A minibinder against a plastocyanin-like domain

The surface this binder covers lies along an exposed strand of a plastocyanin-like domain-containing protein from Betaproteobacteria. The strand offers backbone hydrogen bonds, and beside it lies a patch of aromatic and aliphatic side chains, bordered by loops and charged residues.

Here is the target: MGQMRFLINGRTFRMDEIAFDVKRGAVEIWSISNPTLGMPHPMHIHGFSFQVLERIGSPPQVAATARFGQGRTVSDLGWKDTVLVWPGETVRVAIDFAHDYPGDQTYVFHCHNLEHEDGGMMINFRVQT

And here is the starting binder, 63 residues long: QEYPFALAIIRLYKKDGKWYKQRILSYDSKGAPIEYGPPIELTKEQAEKVKKYFEKYNILNIN

Predicted structure:
Amino acid sequence: MGQMRFLINGRTFRMDEIAFDVKRGAVEIWSISNPTLGMPHPMHIHGFSFQVLERIGSPPQVAATARFGQGRTVSDLGWKDTVLVWPGETVRVAIDFAHDYPGDQTYVFHCHNLEHEDGGMMINFRVQT
Amino acid sequence: QEYPFALAIIRLYKKDGKWYKQRILSYDSKGAPIEYGPPIELTKEQAEKVKKYFEKYNILNIN
């Protein structure tokens, strides 16, 4: 069972796997949890933007700066393509899957730390027309 | 020390006028997800909570 060091939903990245099929033009809420004791992960979505809705279980140094309701910090405001998820934390985001390209398109969601990305903390998702 | 770095993503989404939740069924001893369940349709009460999240954050296209 080699090294399963970098996982999203129990799987390391494989180029030929689609983790999620989402509908073009839909808005989805994703609850992104970092249940391990490692390090924070700056999670990045290609092709789309999201709004941070809520942070739950933030470490004390993050919670102490959360002054914008629902556990959010100033850096959580607005439309984002990247969000830092701390150990023990769940971040909820609303993702707008609108794009102008015809047909099905495949995008990635991954940790923006290059070592983690190269180690497979990445998934493909497909936006279907 | 070789800890797995793991994230879990649970999706809430609308399909054909109904709201669904994706589930994770099990975790390993270090908290990383192992097994996924099929999507579950939300109850009417749960779906209303989702709509309130969209309204609260001024996300307009929730029909």

The binder's first strand pairs with target Ile29, Ser31 and Ser33, while its helix rests near target Leu53 and Glu54. Every structure and outcome here is computed, not measured at the bench. Each candidate makes replacements in the best binder so far, the incumbent, and is judged against it. Replacements carry forward only when a candidate takes over.

We begin with R11L. The binder's Arg11, on the first strand, lies against target Phe20 and Trp30, hydrogen bonds to the Asp21 backbone and forms a salt bridge with Glu28. Predicted affinity falls sharply. The binder can no longer be placed reliably, probably because leucine supplies neither polar interaction.

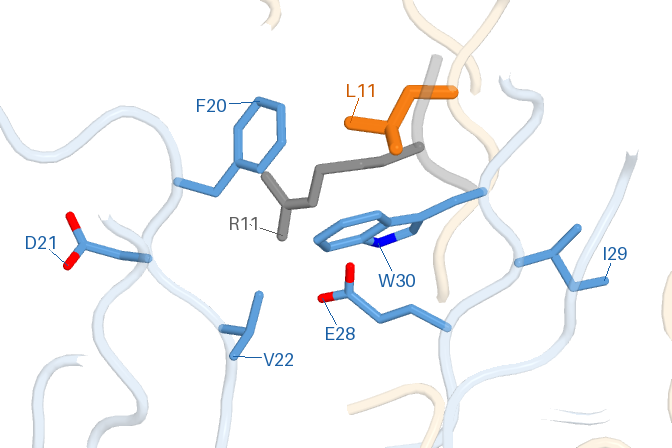
R11L beside target Phe20, Asp21, Glu28 and Trp30, with the old side chain gray, the new one orange and target residues blue. Only one of the repeated predictions is pictured each time, with dashes for its possible hydrogen bonds; a bond that most other predictions lack is treated as absent in the text.

Next come P4Y and K30T in loops, with Q22L on the second strand. The proline only grazes target Arg5 and Thr36, the lysine Pro35 and Thr36, and the glutamine Phe20. The result is a large predicted loss, with no dependable bound arrangement. Such light contacts do not explain it, and no single replacement can be blamed.

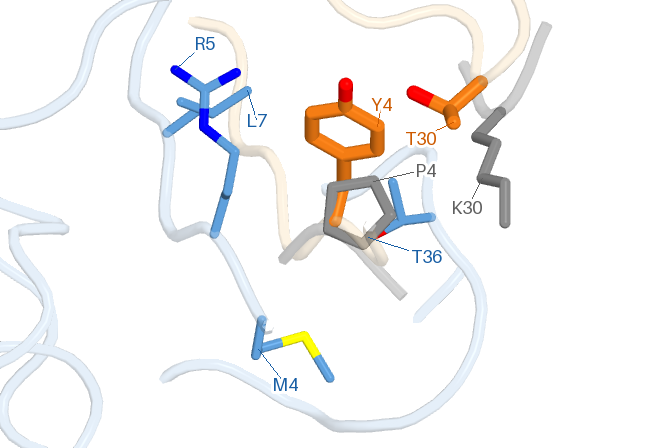
P4Y and K30T near target Met4, Arg5, Leu7 and Thr36.

Y13H changes a first-strand tyrosine that leans on target Glu28. This is expected to hurt. The binder's placement becomes uncertain, perhaps because the smaller ring covers that glutamate less well.

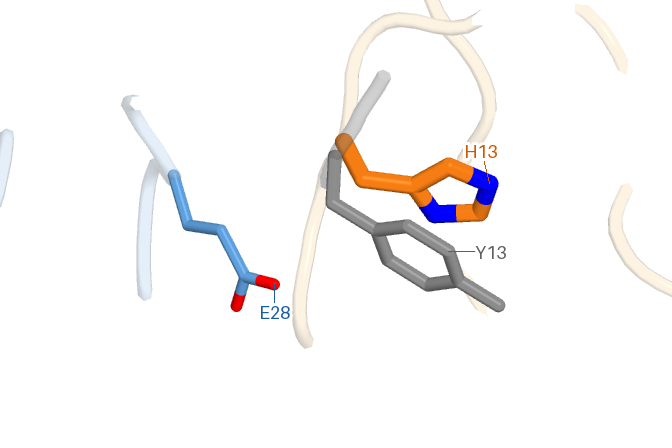
Y13H beside target Glu28.

With I9M we turn to a first-strand isoleucine nestled among target Ile8, Phe20, Trp30 and Phe109. The candidate comes out far behind in the prediction, and no clear docking emerges. Methionine is also hydrophobic, so the site seems to care about shape as well.

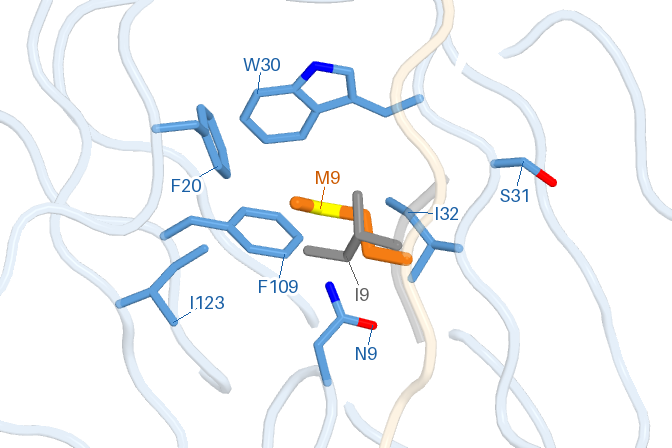
I9M among target Phe20, Trp30, Ile32 and Phe109.

N61Q lengthens a loop asparagine near the binder's end that has no lasting contact with the target. Predicted affinity falls. The glutamine just brushes target Trp79, which offers little explanation.

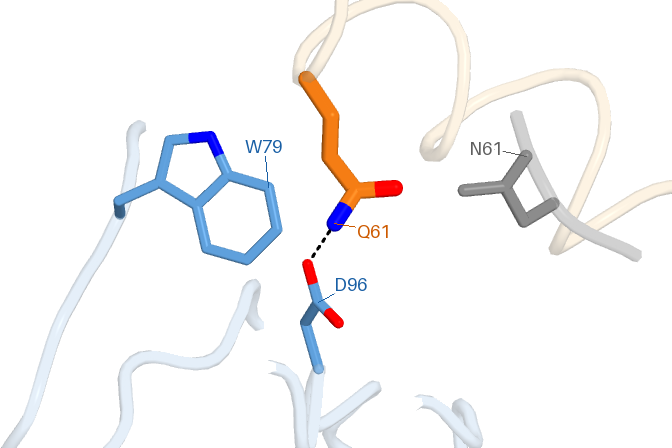
N61Q near target Trp79 and Asp96.

Now consider I34M and Y36R on the third strand. The isoleucine has no regular partner, and the tyrosine rests on target Asn9. The pair brings a predicted gain, and both enter the incumbent. The new arginine keeps that contact and reaches target Ala19, hydrogen bonding to its backbone, while the methionine skims target Asn9 and Gly10. The added bond may help offset polar contacts lost by binder Glu2 and Phe5, though neither replacement is tested alone.

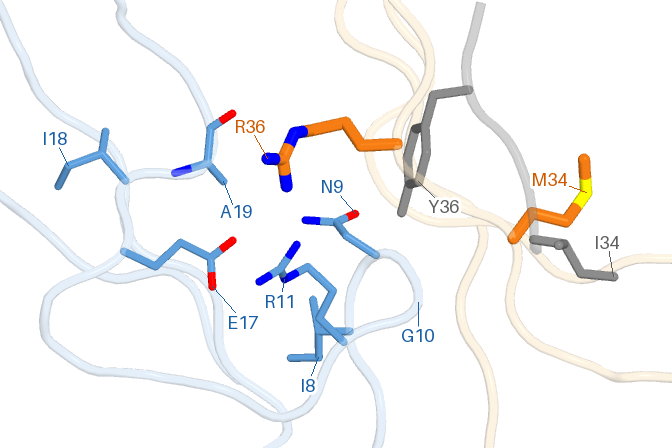
Y36R and I34M near target Asn9, Gly10 and Ala19.

I10Y and L12I alter first-strand residues whose backbones pair with target Ser31 and Ile29, the leucine also pressing against Ile29. The prediction is essentially unchanged, so the incumbent stays. The leucine's packing goes but both pairings survive, suggesting that the backbone does much of the work here.

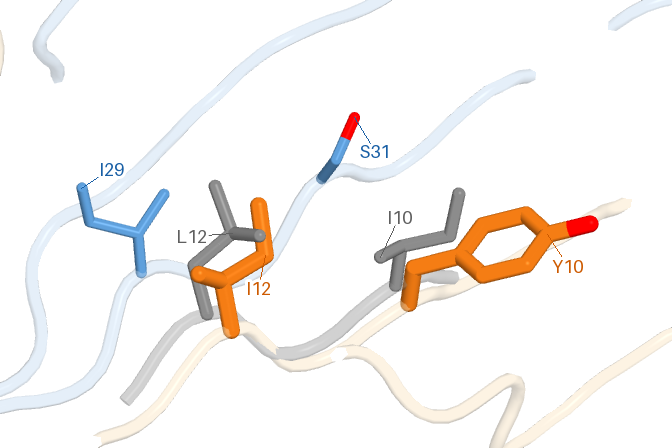
I10Y and L12I opposite target Ile29 and Ser31.

Another candidate combines I9L, R11K and Y53R. The isoleucine now touches target Ile32 and Phe109, and the arginine retains its network around target Glu28. The helix tyrosine covers target Ile29, Leu53 and Arg92 and hydrogen bonds to Glu54. This is expected to be a much weaker binder, and it finds no trustworthy position. The causes are entangled, but even similar side chains may fit poorly at binder positions 9 and 11.

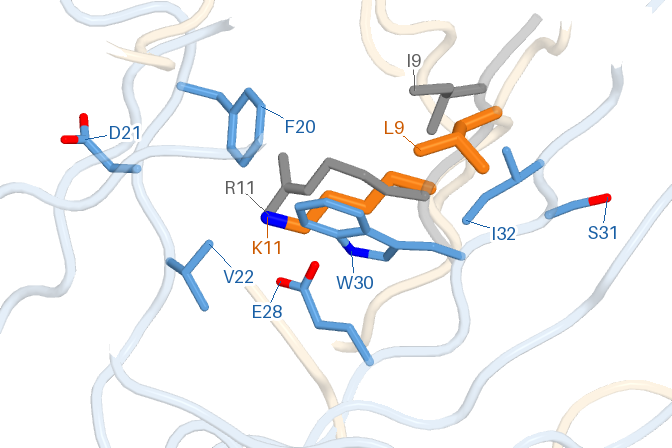
R11K and I9L beside target Phe20, Glu28, Trp30 and Ile32.

A6E, I10D and L12E put acids along the first strand. The alanine lightly meets target Ser33 through Thr36 and His41, while the other two pair with target Ser31 and Ile29. Together they give a predicted loss. Binder Glu6 does reach target Leu7 and the Gly10 backbone, and binder Glu12 forms a salt bridge with target Arg92. The cost of stripping water from these charges, or aspartate's poor fit in strands, may outweigh the additions.

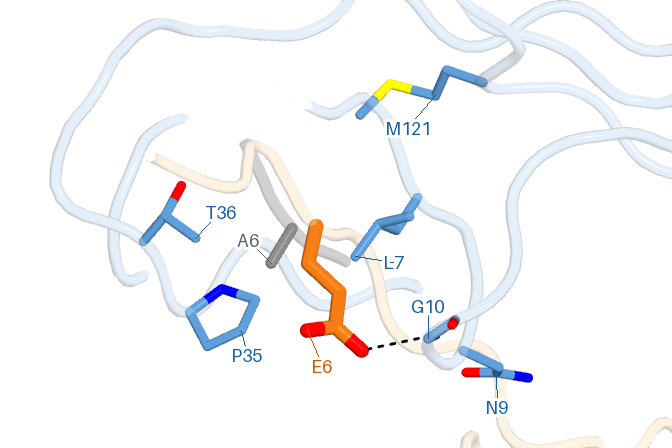
A6E near target Leu7, Gly10, Pro35 and Thr36.

F5M and Y53V exchange two aromatic residues. The loop phenylalanine contacts target Phe6, His41, His116 and Met121, and the helix tyrosine covers the patch around target Glu54. The candidate comes out behind in the prediction. It docks differently, with the methionine reaching target Met43 and Val85, among others, and the valine scarcely meeting Leu53. Lost helix packing is a plausible cause, although the rearrangement clouds the picture.

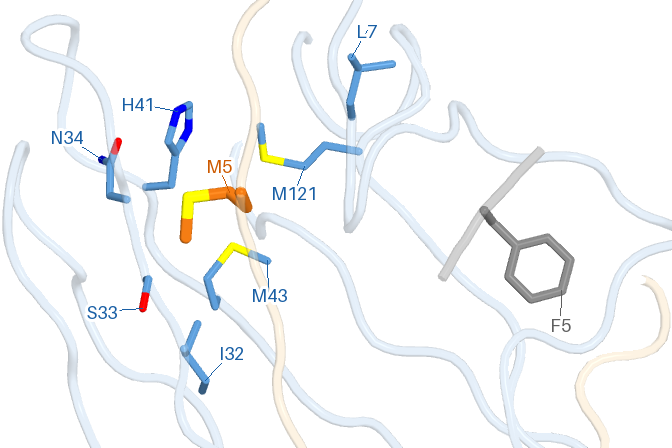
F5M among target Leu7, His41, Met43 and Met121.

S26M replaces a second-strand serine that has no stable target contact. Predicted affinity rises, making this the new incumbent. The binder shifts, and the methionine settles among target Met43, Phe109, Met121, Met122 and Ile123. A long, flexible, nonpolar side chain apparently fills a hydrophobic pocket that serine cannot reach.

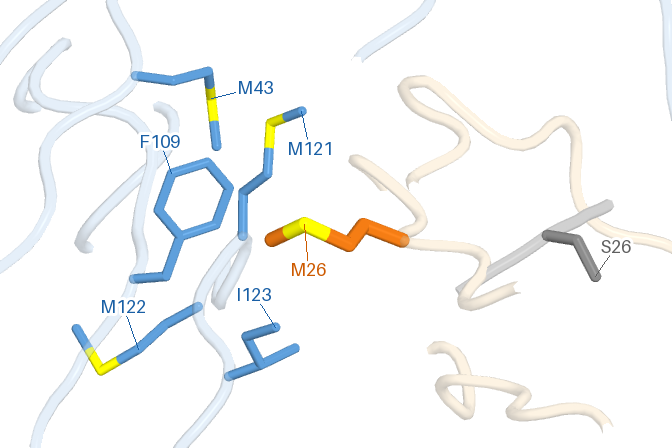
S26M with target Met43, Phe109, Met121, Met122 and Ile123.

L7K puts a charge on the first strand, where leucine touches target Ile32, Ser33, His41, Met43 and Met121. The replacement is expected to hurt. Lysine hydrogen bonds to target His41 but loses Ile32 and Met43, and that bond probably cannot pay for bringing a charge into greasy surroundings.

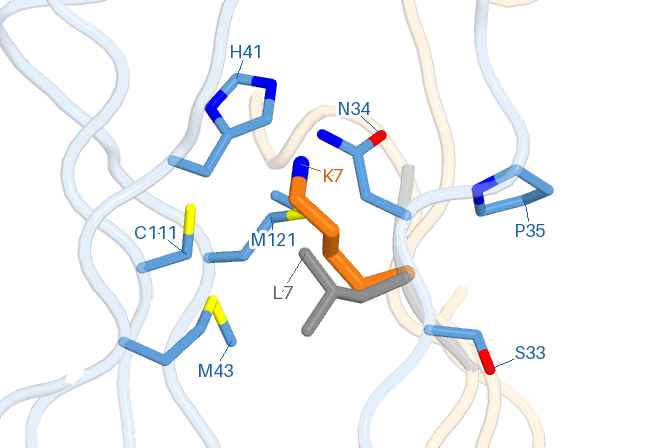
L7K near target Asn34, His41, Met43 and Met121.

P33A removes a loop proline in glancing contact with target Thr12 and Phe13. Predicted affinity holds level, and the proline stays in the incumbent. Alanine makes the same faint contacts, so the ring seems to add little.

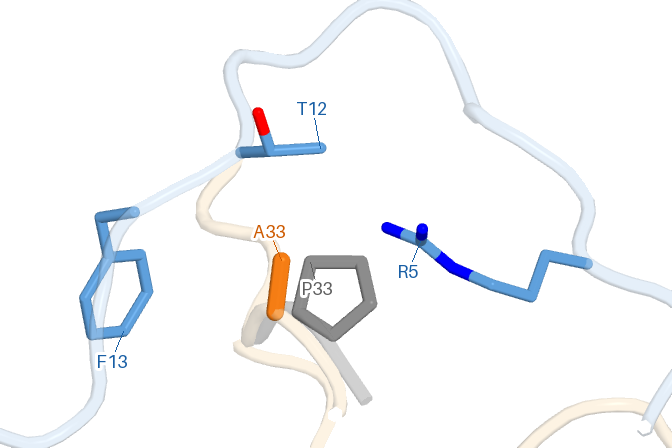
P33A near target Thr12 and Phe13.

Now take Y3F, A8E and D28I together. The loop tyrosine lies on target Arg5, the strand alanine pairs with Ser33, and the loop aspartate hardly reaches Met121. This candidate comes out ahead in the prediction, and all three replacements carry forward. The phenylalanine moves to target Pro35, and the glutamate keeps the backbone pairing. The isoleucine nestles against target His116, Gly119 and Met121, with a backbone hydrogen bond to Gln3. Extending the nonpolar contact beside binder Met26 is an attractive explanation, but the credit belongs to the group.

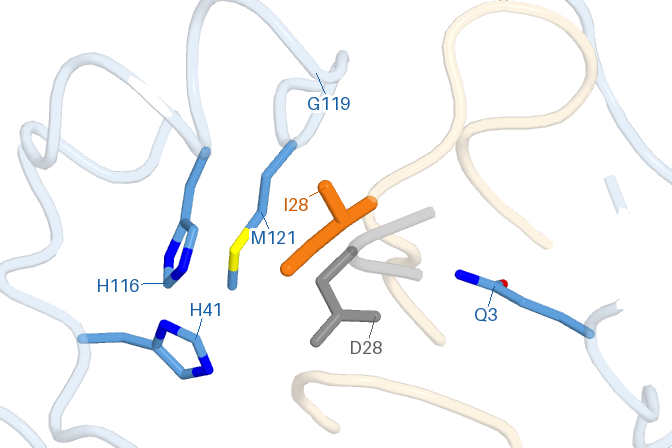
D28I among target Gln3, His116, Gly119 and Met121.

E8R reverses the charge of that new glutamate, whose backbone pairs with target Ser33. We see a predicted loss. Arginine preserves the pairing and even adds packing on the serine, so local contacts do not account for it. The disappearance of a hydrogen bond between binder Ala6 and target His41 may contribute.

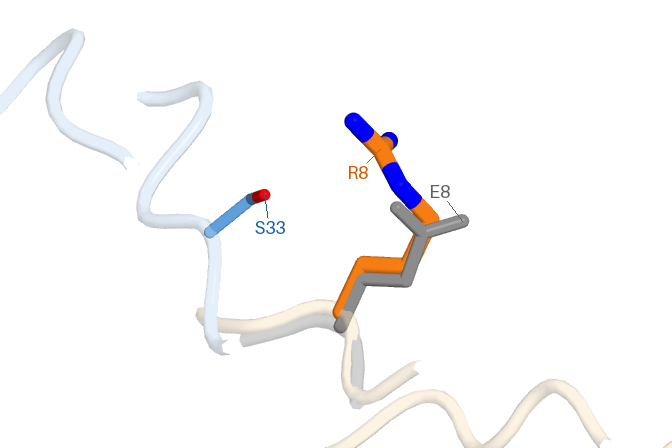
E8R opposite target Ser33.

R11I comes with S29F. The arginine still links target Phe20, Trp30, Asp21 and Glu28, and the loop serine shares a backbone hydrogen bond with target Gly119. Predicted affinity falls steeply. Phenylalanine keeps the serine's bond, though neighboring binder Lys30 loses its own. Isoleucine still touches both aromatic rings but forfeits the polar links. Taken with the earlier replacements at position 11, this suggests that packing alone is insufficient there.

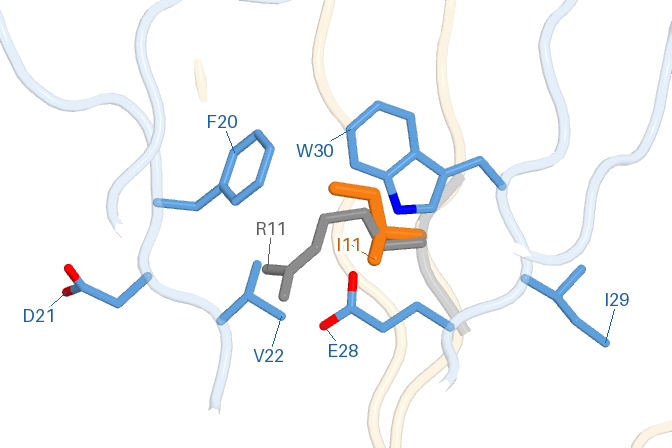
R11I beside target Phe20, Asp21, Glu28 and Trp30.

E8Q neutralizes the binder glutamate opposite target Ser33. The prediction is about even, and the incumbent keeps its glutamate. Backbone pairing persists, so negative charge appears dispensable. The bond from binder Ala6 to target His41 vanishes here too, which weakens it as an explanation for E8R.

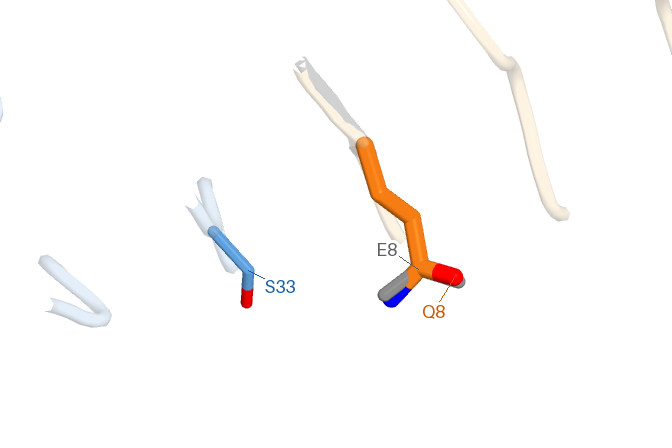
E8Q opposite target Ser33.

M26T shortens the binder methionine seated in the pocket around target Met43, Phe109 and Met121. A weaker binder is expected. Threonine hydrogen bonds to the backbone of target Gly120, but of the pocket contacts it retains only Ile123. Like serine, it is probably too short and polar to fill the space.

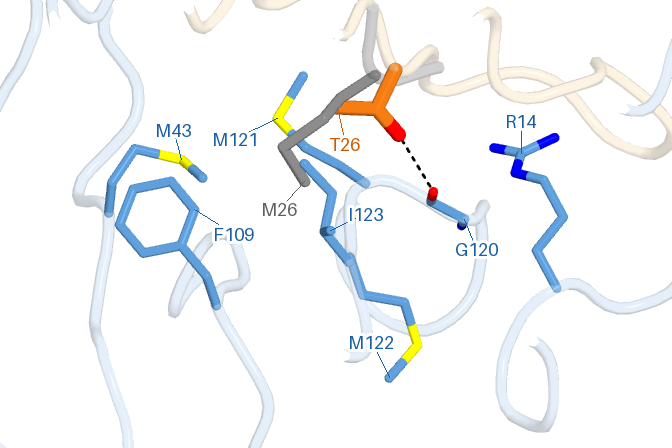
M26T with target Met43, Phe109, Gly120, Met121 and Ile123.

E8P and I9V change neighbors on the first strand, where the glutamate pairs with target Ser33 and the isoleucine contacts Trp30 and Phe109. The predicted loss is large. Proline retains a backbone bond to target Ser33 and touches Pro35, while valine keeps Trp30 but trades Phe109 for Ile32. Proline may strain the strand, valine may underfill its site, or both.

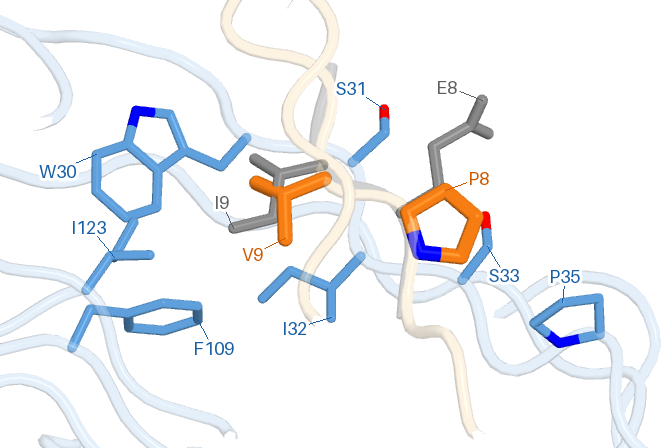
I9V and E8P near target Trp30, Ile32, Ser33, Pro35 and Phe109.

The best design overall therefore carries Y3F, A8E, S26M, D28I, I34M and Y36R. Its interface is modelled with confidence, and its predicted affinity is far above that of the start.

Here is its sequence: QEFPFALEIIRLYKKDGKWYKQRILMYISKGAPMERGPPIELTKEQAEKVKKYFEKYNILNIN

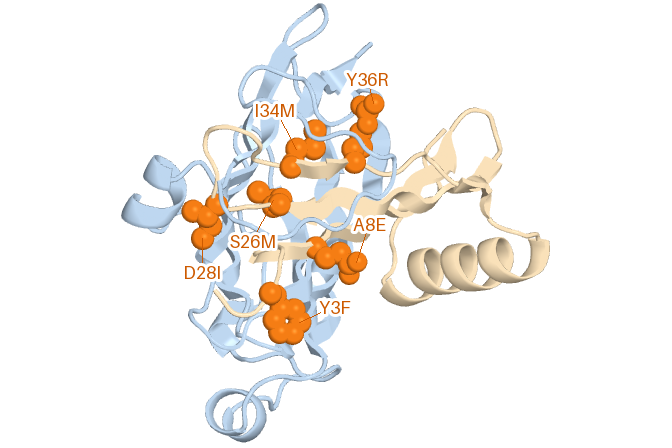
The final complex, with the target pale blue, the binder pale orange and side chains that differ from the start as orange spheres.

So what does this target want? The predictions favor a binder strand paired with target Ile29 through Ser33, carrying a nonpolar leucine at position 7, isoleucine at 9 and arginine at 11, which combines aromatic packing with polar links to target Asp21 and Glu28. They also favor a long hydrophobic side chain at binder position 26, reaching toward target Met43 and Phe109, and tyrosine over histidine at 13. Binder Ile28, Arg36 and Tyr53 broaden the interface, though their support comes only from grouped replacements.

Binder position 33 accepts alanine, position 8 accepts glutamine, and positions 10 and 12 accept the strand-friendly pair tyrosine and isoleucine. The predictions argue against positive charge at 7 or 8, several added acids along the first strand, a short polar residue at 26, and disturbing 9 or 11. Here a new hydrogen bond is not expected to make up for giving away well-fitted hydrophobic packing.